The surface covered by this 68-residue minibinder was made mostly of helices and nearby loops, with hydrophobic side chains lying among charged ones. It belonged to a 6-pyruvoyl tetrahydropterin synthase family protein from a Candidatus Lokiarchaeota archaeon. Nothing was measured in a laboratory: every structure and outcome came from computation.

Target sequence: MGFKVVVKDSEIKFSACHFLKEPLKCSRIHGHNYYVSVEIESNLDENHFVVDFIELKQIVKSIVKPLDHFVLVPKYSKDLKITEKNESVKVVTESNKKYMFPKCDVKFLPLEATTSEILAKYIHSKLKELLPNKLITVRIEESKSTTAVFSDDGP

Starting binder sequence: SEINLFKVPVKERGKSEAAMRARIKAEALRMAQRKYGTKNTTFEVRAALIDREGEIFTFIVFVSVRKN

Predicted starting complex, target first:
């Protein structure tokens, strides 16, 4: 059994747009304001902390900042044909819908999809690289009523 | 005691994530050793890539310092 710290702050957010796998309604390009919160569990250090709250908040903000105000494009998607030429990114869907974006508006992610579940896992992976000996849970809210969660298996 | 020294994103220009990670971790270790000394001290250095724009890589770097 360990001690827990939760960082949840309205400033830990990013706004991005994406499109999901057809034939879902969410396959149309759309955007969200994503709010991120993080829970860390471990034993206390010699100063009786799990982790510094202020530092954790800044780390999470730094992880999400590169996602903010971009079209998120999953580089390893099996369902999208992604081509970069000149200053443009072209995306062709399974149903042959075509999108063209300025390259500067796109953030490529090393992911197979951009669902909130996969984005939560992505953020978790970055935190785990920094805090490998902690149990980590990442929550992403797209709205008040929906939250995607990715966590280490607990004891 | 465990102390985290370096958490501000660091940008490095290069062609290889592995090479840039190694360079950033080595610099962070050097800074930590200079500040805390190496006698009876264990250092662990970790880095996470949080962004890549062409040849510019952005990392967060942690250094854990434990006095024995």
């Amino acid at each position: 059994m360990g001690f827990k710290v939760v960082v949840k702050d309205s400033e830990i957010k990013f706004s991005a747009c994406h499109f999901l796998k057809e034939p879902l309604k969410c396959s149309r390009i759309h955007g969200h304001n994503y709010y991120v919160s993080v829970e860390i569990e471990s034993n206390l250090d010699e100063n009786h902390f799990v982790v510094d709250f202020i530092e954790l908040k800044q780390i999470v903000k730094s992880i999400v900042k590169p996602l903010d105000h971009f079209v998120l494009v999953p580089k390893y998607s099996k369902d999208l044909k992604i081509t970069e030429k000149n200053e443009s990114v072209k995306v062709v869907t399974e149903s042959n819908k075509k999108y063209m974006f300025p390259k500067c508006d796109v953030k490529f992610l090393p992911l197979e999809a951009t669902t909130s579940e996969i984005l939560a896992k992505y953020i978790h992976s970055k935190l785990k690289e920094l805090l490998p000996n902690k149990l980590i849970t990442v929550r992403i809210e797209e709205s008040k009523s929906t939250t995607a969660v990715f966590s280490d298996d607990g004891p | 005691s465990e102390i985290n020294l370096f958490k501000v994103p660091v940008k490095e220009r290069g062609k290889s994530e592995a090479a840039m990670r190694a360079r950033i971790k080595a610099e962070a270790l050097r800074m930590a050793q200079r500040k805390y000394g190496t006698k009876n001290t264990t250092f662990e250095v970790r880095a996470a890539l949080i962004d890549r724009e062409g040849e510019i890589f952005t990392f967060i770097v942690f250094v854990s310092v434990r006095k024995n």

Each candidate was made from, and compared with, the best design so far, called the reference. The starting binder was the first reference. All replacements were in the binder.

The first candidate, R21F/R46N, replaced two arginines. R21, on the binder's helix, had formed a salt bridge with target E129, and R46, on its second strand, had rested against target E129, L130 and P132. Due to these replacements, the predicted interaction was undermined. N46 still reached L130 and P132, but F21 found no lasting partner, and binder I50 lost target I63. Removing two positive charges beside an acidic residue was a likely cost.

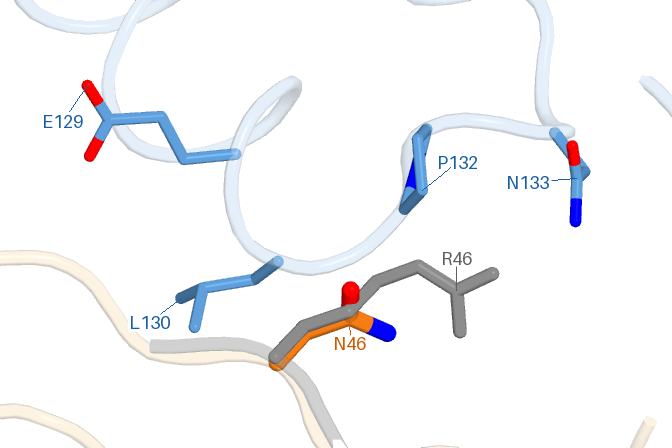
R46N beside target E129, L130, P132 and N133, with the old side chain in gray, the new one in orange and the target's residues in blue. Dashes in these pictures mark polar contacts in a single prediction; the description keeps to bonds found in a majority of the models.

In P9Y/R46M/D51I, R46 was replaced along with first-strand P9, which had grazed target S62, and second-strand D51, which had lain against target P66 and paired with K107. This binder was predicted to attach far less firmly. It could not be placed reliably on the target, so the loss of the aspartate's charge pairing was only one possible cause.

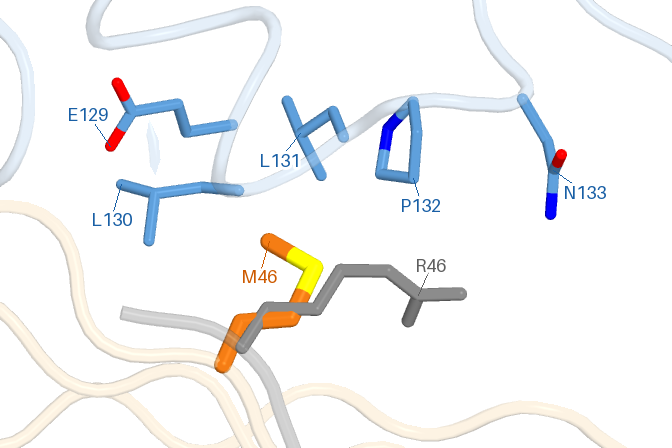
R46M laid onto the reference pose, near target E129, L130 and P132.

E2R/L49D/I50M changed E2, which had no regular partner, and two second-strand residues. L49 had hydrogen-bonded through its backbone to target K126, and I50 had touched target S62 and I63. In this variant, the modelled interaction was greatly weakened, and no dependable arrangement emerged. A backbone bond needs no particular side chain, but aspartate is a poor strand former and may have unsettled the strand presenting it.

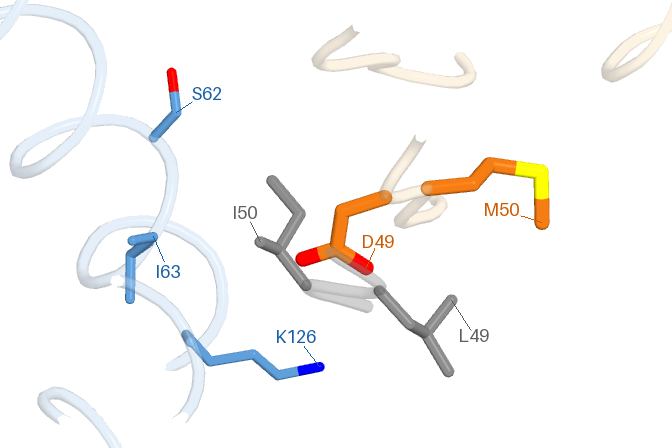
L49D and I50M with target S62, I63 and K126.

K7I/S16T/F62L altered first-strand K7 and loop residue S16, neither in lasting contact, and third-strand F62, which had met target I59 and L131. Against the target, it made for a better predicted binder and became the reference. I7 now lay against target E55 and I59, L62 touched target I59 and L130, and T16 stayed clear. A new hydrophobic partner for I59 plausibly helped, though the three effects could not be separated.

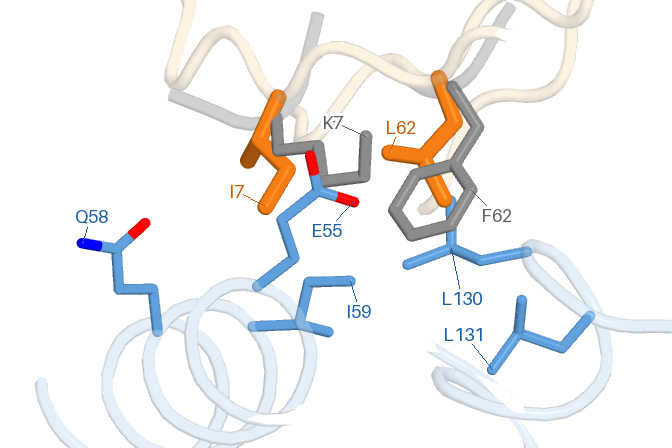
F62L and K7I with target E55, Q58, I59, L130 and L131.

A47G/D51E trimmed a second-strand alanine that had only brushed target E129 and L130, and lengthened the aspartate paired with target K107. Due to this pair, the computed interaction was severely undermined. No reliable placement remained, although the negative charge had been kept. Glycine may have loosened the strand, or the salt bridge may have needed aspartate's shorter reach.

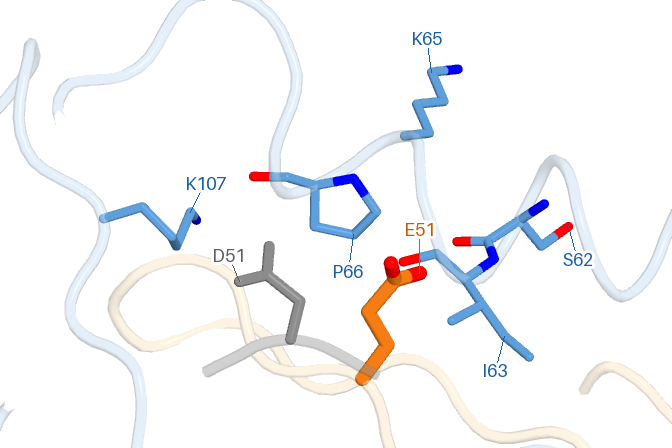
D51E laid onto the reference pose, near target K65, P66 and K107.

D51Q/L62M put a neutral amide in place of that aspartate and replaced the leucine touching target I59 and L130. Carrying both, the binder was expected to attach less firmly. Q51 stayed against target P66 but had no salt bridge to K107, while M62 kept L130 and traded I59 for target L131. The missing charge pair was a plausible cause, with the methionine possibly contributing.

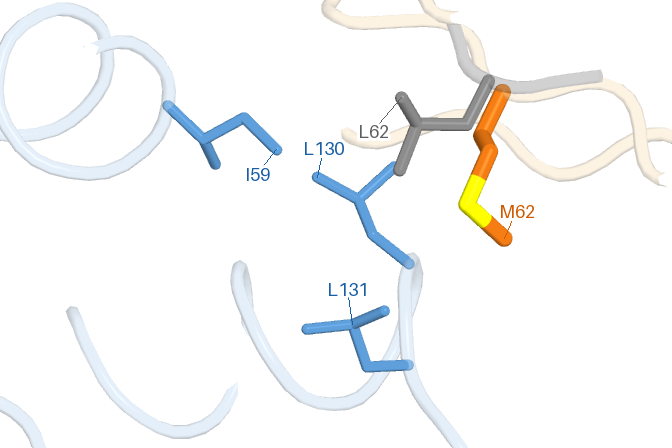
L62M with target I59, L130 and L131.

I60V/L62V shortened two third-strand neighbors. Both had touched target I59 and L130, and I60 had also reached target S62. In this variant, the predicted interaction was essentially preserved, and the reference was left unchanged. V60 kept I59 and L130, V62 kept only L130, and binder S1 lost a hydrogen bond to target E46. This patch apparently tolerated smaller aliphatic side chains.

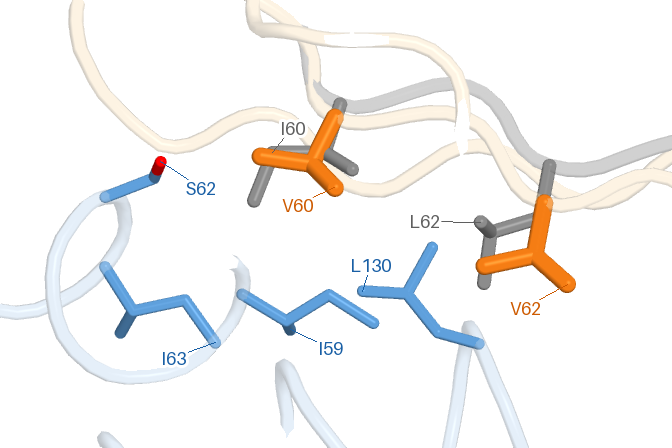
I60V and L62V with target I59, S62, I63 and L130.

In L5N/A47G/A48I, first-strand L5 had skimmed target E55, A47 had brushed target E129 and L130, and A48 had nestled against those two and K126. The combination made for a much worse binder in the prediction. N5 and G47 made only glancing contact, and I48 added target I63, but binder L62 lost target I59. Extra bulk at position 48 may have disturbed the neighboring fit, although the glycine was also suspect.

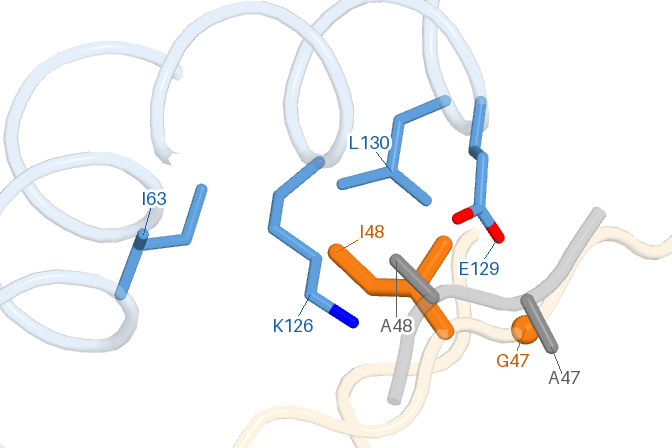
A48I and A47G with target I63, K126, E129 and L130.

R46V/E53K replaced the arginine lying on target L130 and P132 and reversed the charge of second-strand E53, a salt-bridge partner of target K107. Due to these changes, the modelled interaction was badly undermined. The binder's position became too uncertain to show contacts. Repulsion between the two lysines was a reasonable inference, though losing the arginine may also have mattered.

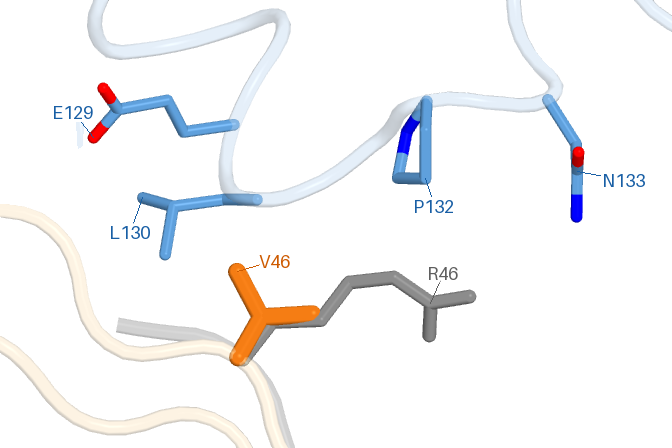
R46V laid onto the reference pose, near target E129, L130 and P132.

I7K/A48L restored lysine where isoleucine had touched target E55 and I59, and enlarged the alanine facing target K126, E129 and L130. Carrying this pair, the binder was predicted to hold much less firmly. K7 made no lasting contact, and L48 gained no new partner. Binder F6 moved onto E55 and I59, while binder I60 and L62 lost target S62 and I59, respectively. Both crowding at position 48 and the loss of the isoleucine could have contributed.

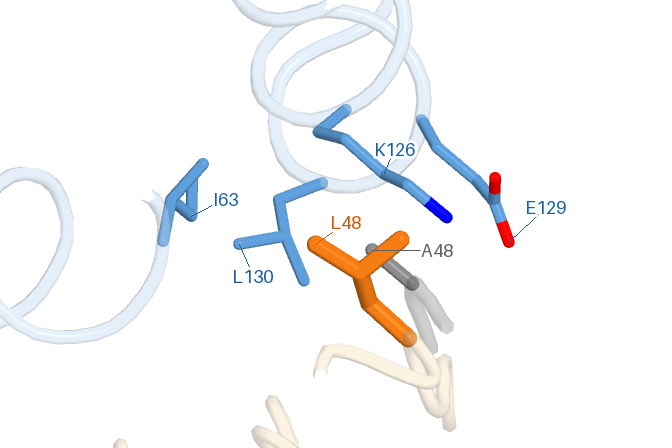
A48L with target I63, K126, E129 and L130.

R21N/R46M/I50Q replaced the arginine paired with target E129, the arginine on target L130 and P132, and the isoleucine on target S62 and I63. In this variant, the computed interaction was sharply weakened. N21 lost the salt bridge, M46 kept both partners, and Q50 hydrogen-bonded to the backbone of S62. The binder shifted, and its S1 and I7 lost contacts. The new polar bond apparently did not make up for the lost packing and charge pairing.

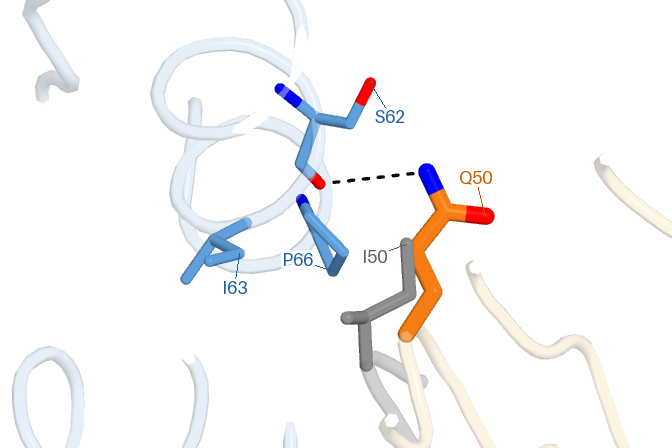
I50Q with target S62, I63 and P66.

R46M/L49R removed the arginine beside target L130 and P132 and introduced another where leucine's backbone had bonded to target K126. It made for a far worse predicted binder, with no trustworthy placement. A positive charge near K126 may have been unfavorable, but there were no contacts from which to judge.

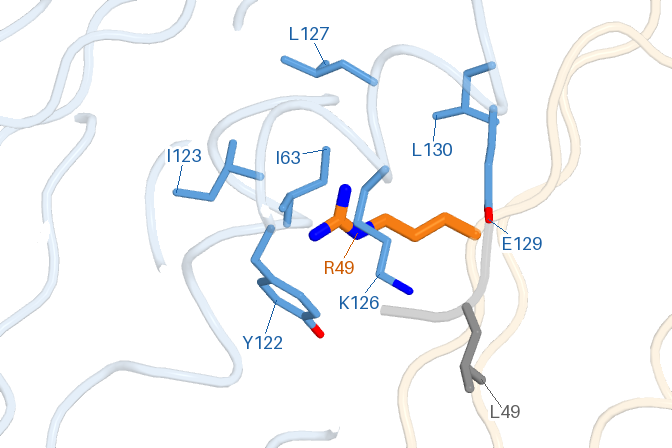
L49R laid onto the reference pose, near target Y122, K126, E129 and L130.

R46I/I50S/L62R changed the same arginine, the isoleucine on target S62 and I63, and the leucine on target I59 and L130. Due to the three replacements, the predicted interaction was heavily undermined. Again, no reliable complex emerged. Serine offered little hydrophobic surface, and arginine would have brought a charge onto a nonpolar patch, so either could have been costly.

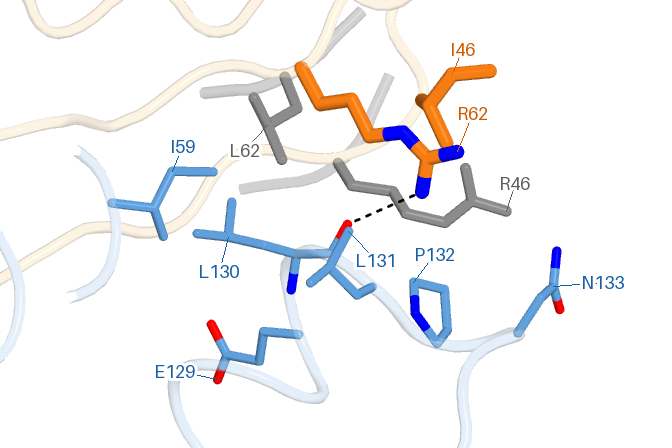
L62R and R46I with target I59, E129, L130, L131 and P132.

F6V/S64I altered a first-strand and a third-strand residue, neither of which had touched the target consistently. Carrying them, the binder was expected to attach more firmly, and it became the reference. V6 settled against target E55, Q58 and I59, while binder N4 hydrogen-bonded to E55 and binder V8 reached Q58. The binder's I7 lost its partners, S1 lost its hydrogen bond, and I64 made no regular contact. The first strand seemed to have found a new seating, perhaps helped by the strand preference of valine and isoleucine.

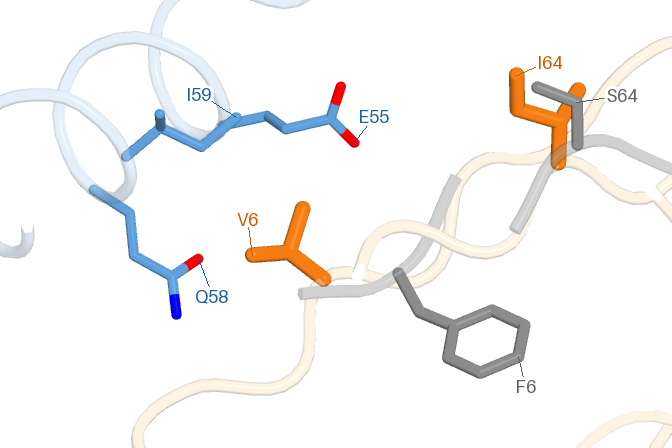
F6V and S64I with target E55, Q58 and I59.

N4E/V6F replaced the asparagine bonded to target E55 and returned phenylalanine where valine had met target E55, Q58 and I59. In this variant, the modelled interaction was weakened. Neither new residue held a contact, and binder V8 came away from target Q58 and S62. Glutamate may have been repelled by E55, and the larger ring may have suited this seating poorly.

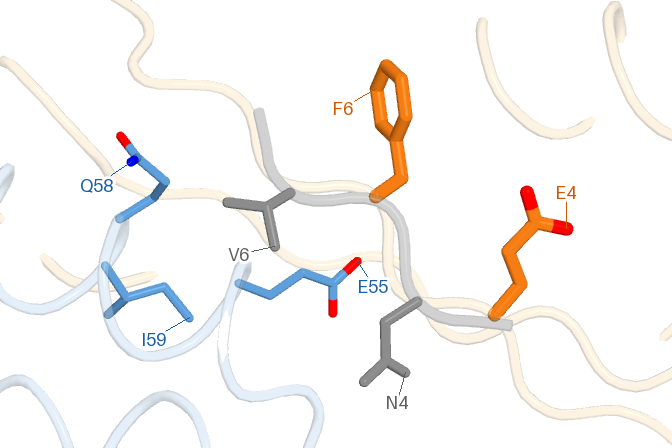
V6F and N4E with target E55, Q58 and I59.

I24A/I60L shortened a helix residue with no regular target partner and reshaped the side chain lying on target I59, S62, I63 and L130. It made for a better computed binder and was carried forward as the reference. A24 remained out of contact, and L60 kept all but I63. Binder I3 gained target F49, and binder L5 and I7 took over target E55 from N4 and V6. This rearrangement may have helped, but the contacts of the replaced residues did not themselves explain the gain.

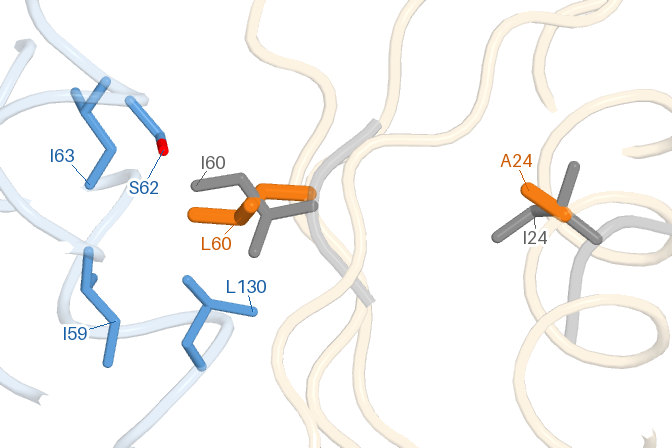
I60L and I24A with target I59, S62, I63 and L130.

L5K/I7H/A47N made three positions more polar. L5 had rested on target F49 and E55, I7 on target E55, Q58 and I59, and A47 had grazed target E129 and L130. Due to this set, the predicted interaction was strongly undermined. H7 and N47 kept the same neighbors, but K5 lost F49, as did binder I3 and I64. Binder R21 also lost its salt bridge, although S1 regained its bond to target E46. Uncovering the aromatic ring of F49 was probably part of the cost.

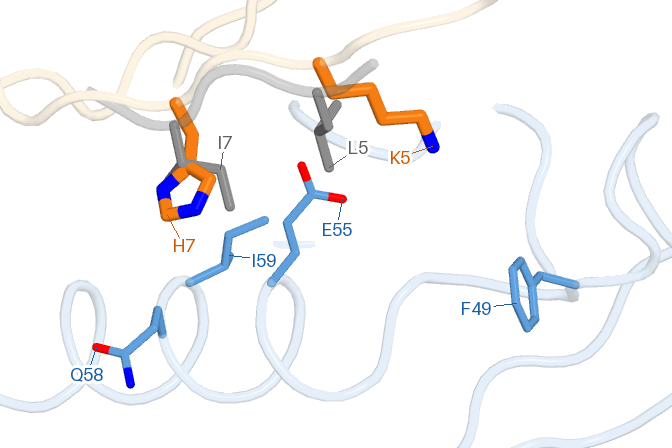
I7H and L5K with target F49, E55, Q58 and I59.

I7F/L60Y put aromatic rings in place of the isoleucine on target E55, Q58 and I59 and the leucine on target I59, S62 and L130. With both, the binder was predicted to attach far less firmly. Y60 kept its partners, but F7 lost Q58. Binder L5 lost E55, and binder I3 and I64 left target F49, with I3 moving to target E46. The rings may have been too bulky to let the surrounding residues sit close.

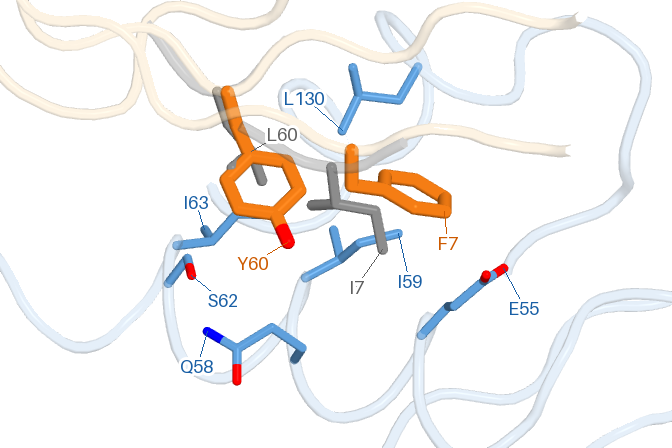
L60Y and I7F with target E55, Q58, I59, S62, I63 and L130.

The best design overall was the I24A/I60L candidate, which carried F6V/K7I/S16T/I24A/I60L/F62L/S64I relative to the start. It was predicted to bind far better than the starting binder, with a confidently modelled interface.

Final binder sequence: SEINLVIVPVKERGKTEAAMRARAKAEALRMAQRKYGTKNTTFEVRAALIDREGEIFTFLVLVIVRKN

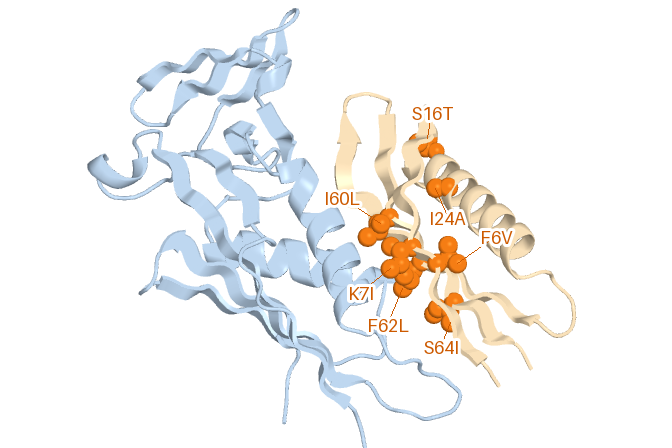
The final complex, with the target in pale blue, the binder in pale orange and the side chains that differ from the start as orange spheres.

For this target, the predictions favored moderately sized aliphatic side chains across the hydrophobic surface. Binder I3, L5 and I64 covered target F49, and binder I7 lay along target E55, Q58 and I59. Binder I50 met target I63, while binder L60 and L62 together covered target I59 and L130, where a pair of valines also served. On the second strand, the preferred arrangement was a small A48 against target K126, E129 and L130, with the backbone of binder L49 bonded to K126. Complementary charges completed the site: binder D51 and E53 paired with target K107, and binder R21 with target E129. Binder R46 lay on target L130 and P132 and hydrogen-bonded to the backbone of L130.

Because replacements always came in groups, the lessons for single positions remained inferences. The predictions disfavored candidates that removed or reversed those charges, enlarged binder position 48, or put glycine at 47 or a charge at 49. They also went against those with polar side chains at binder positions 5, 7, 50 or 62, or with aromatic rings at 7 and 60 together.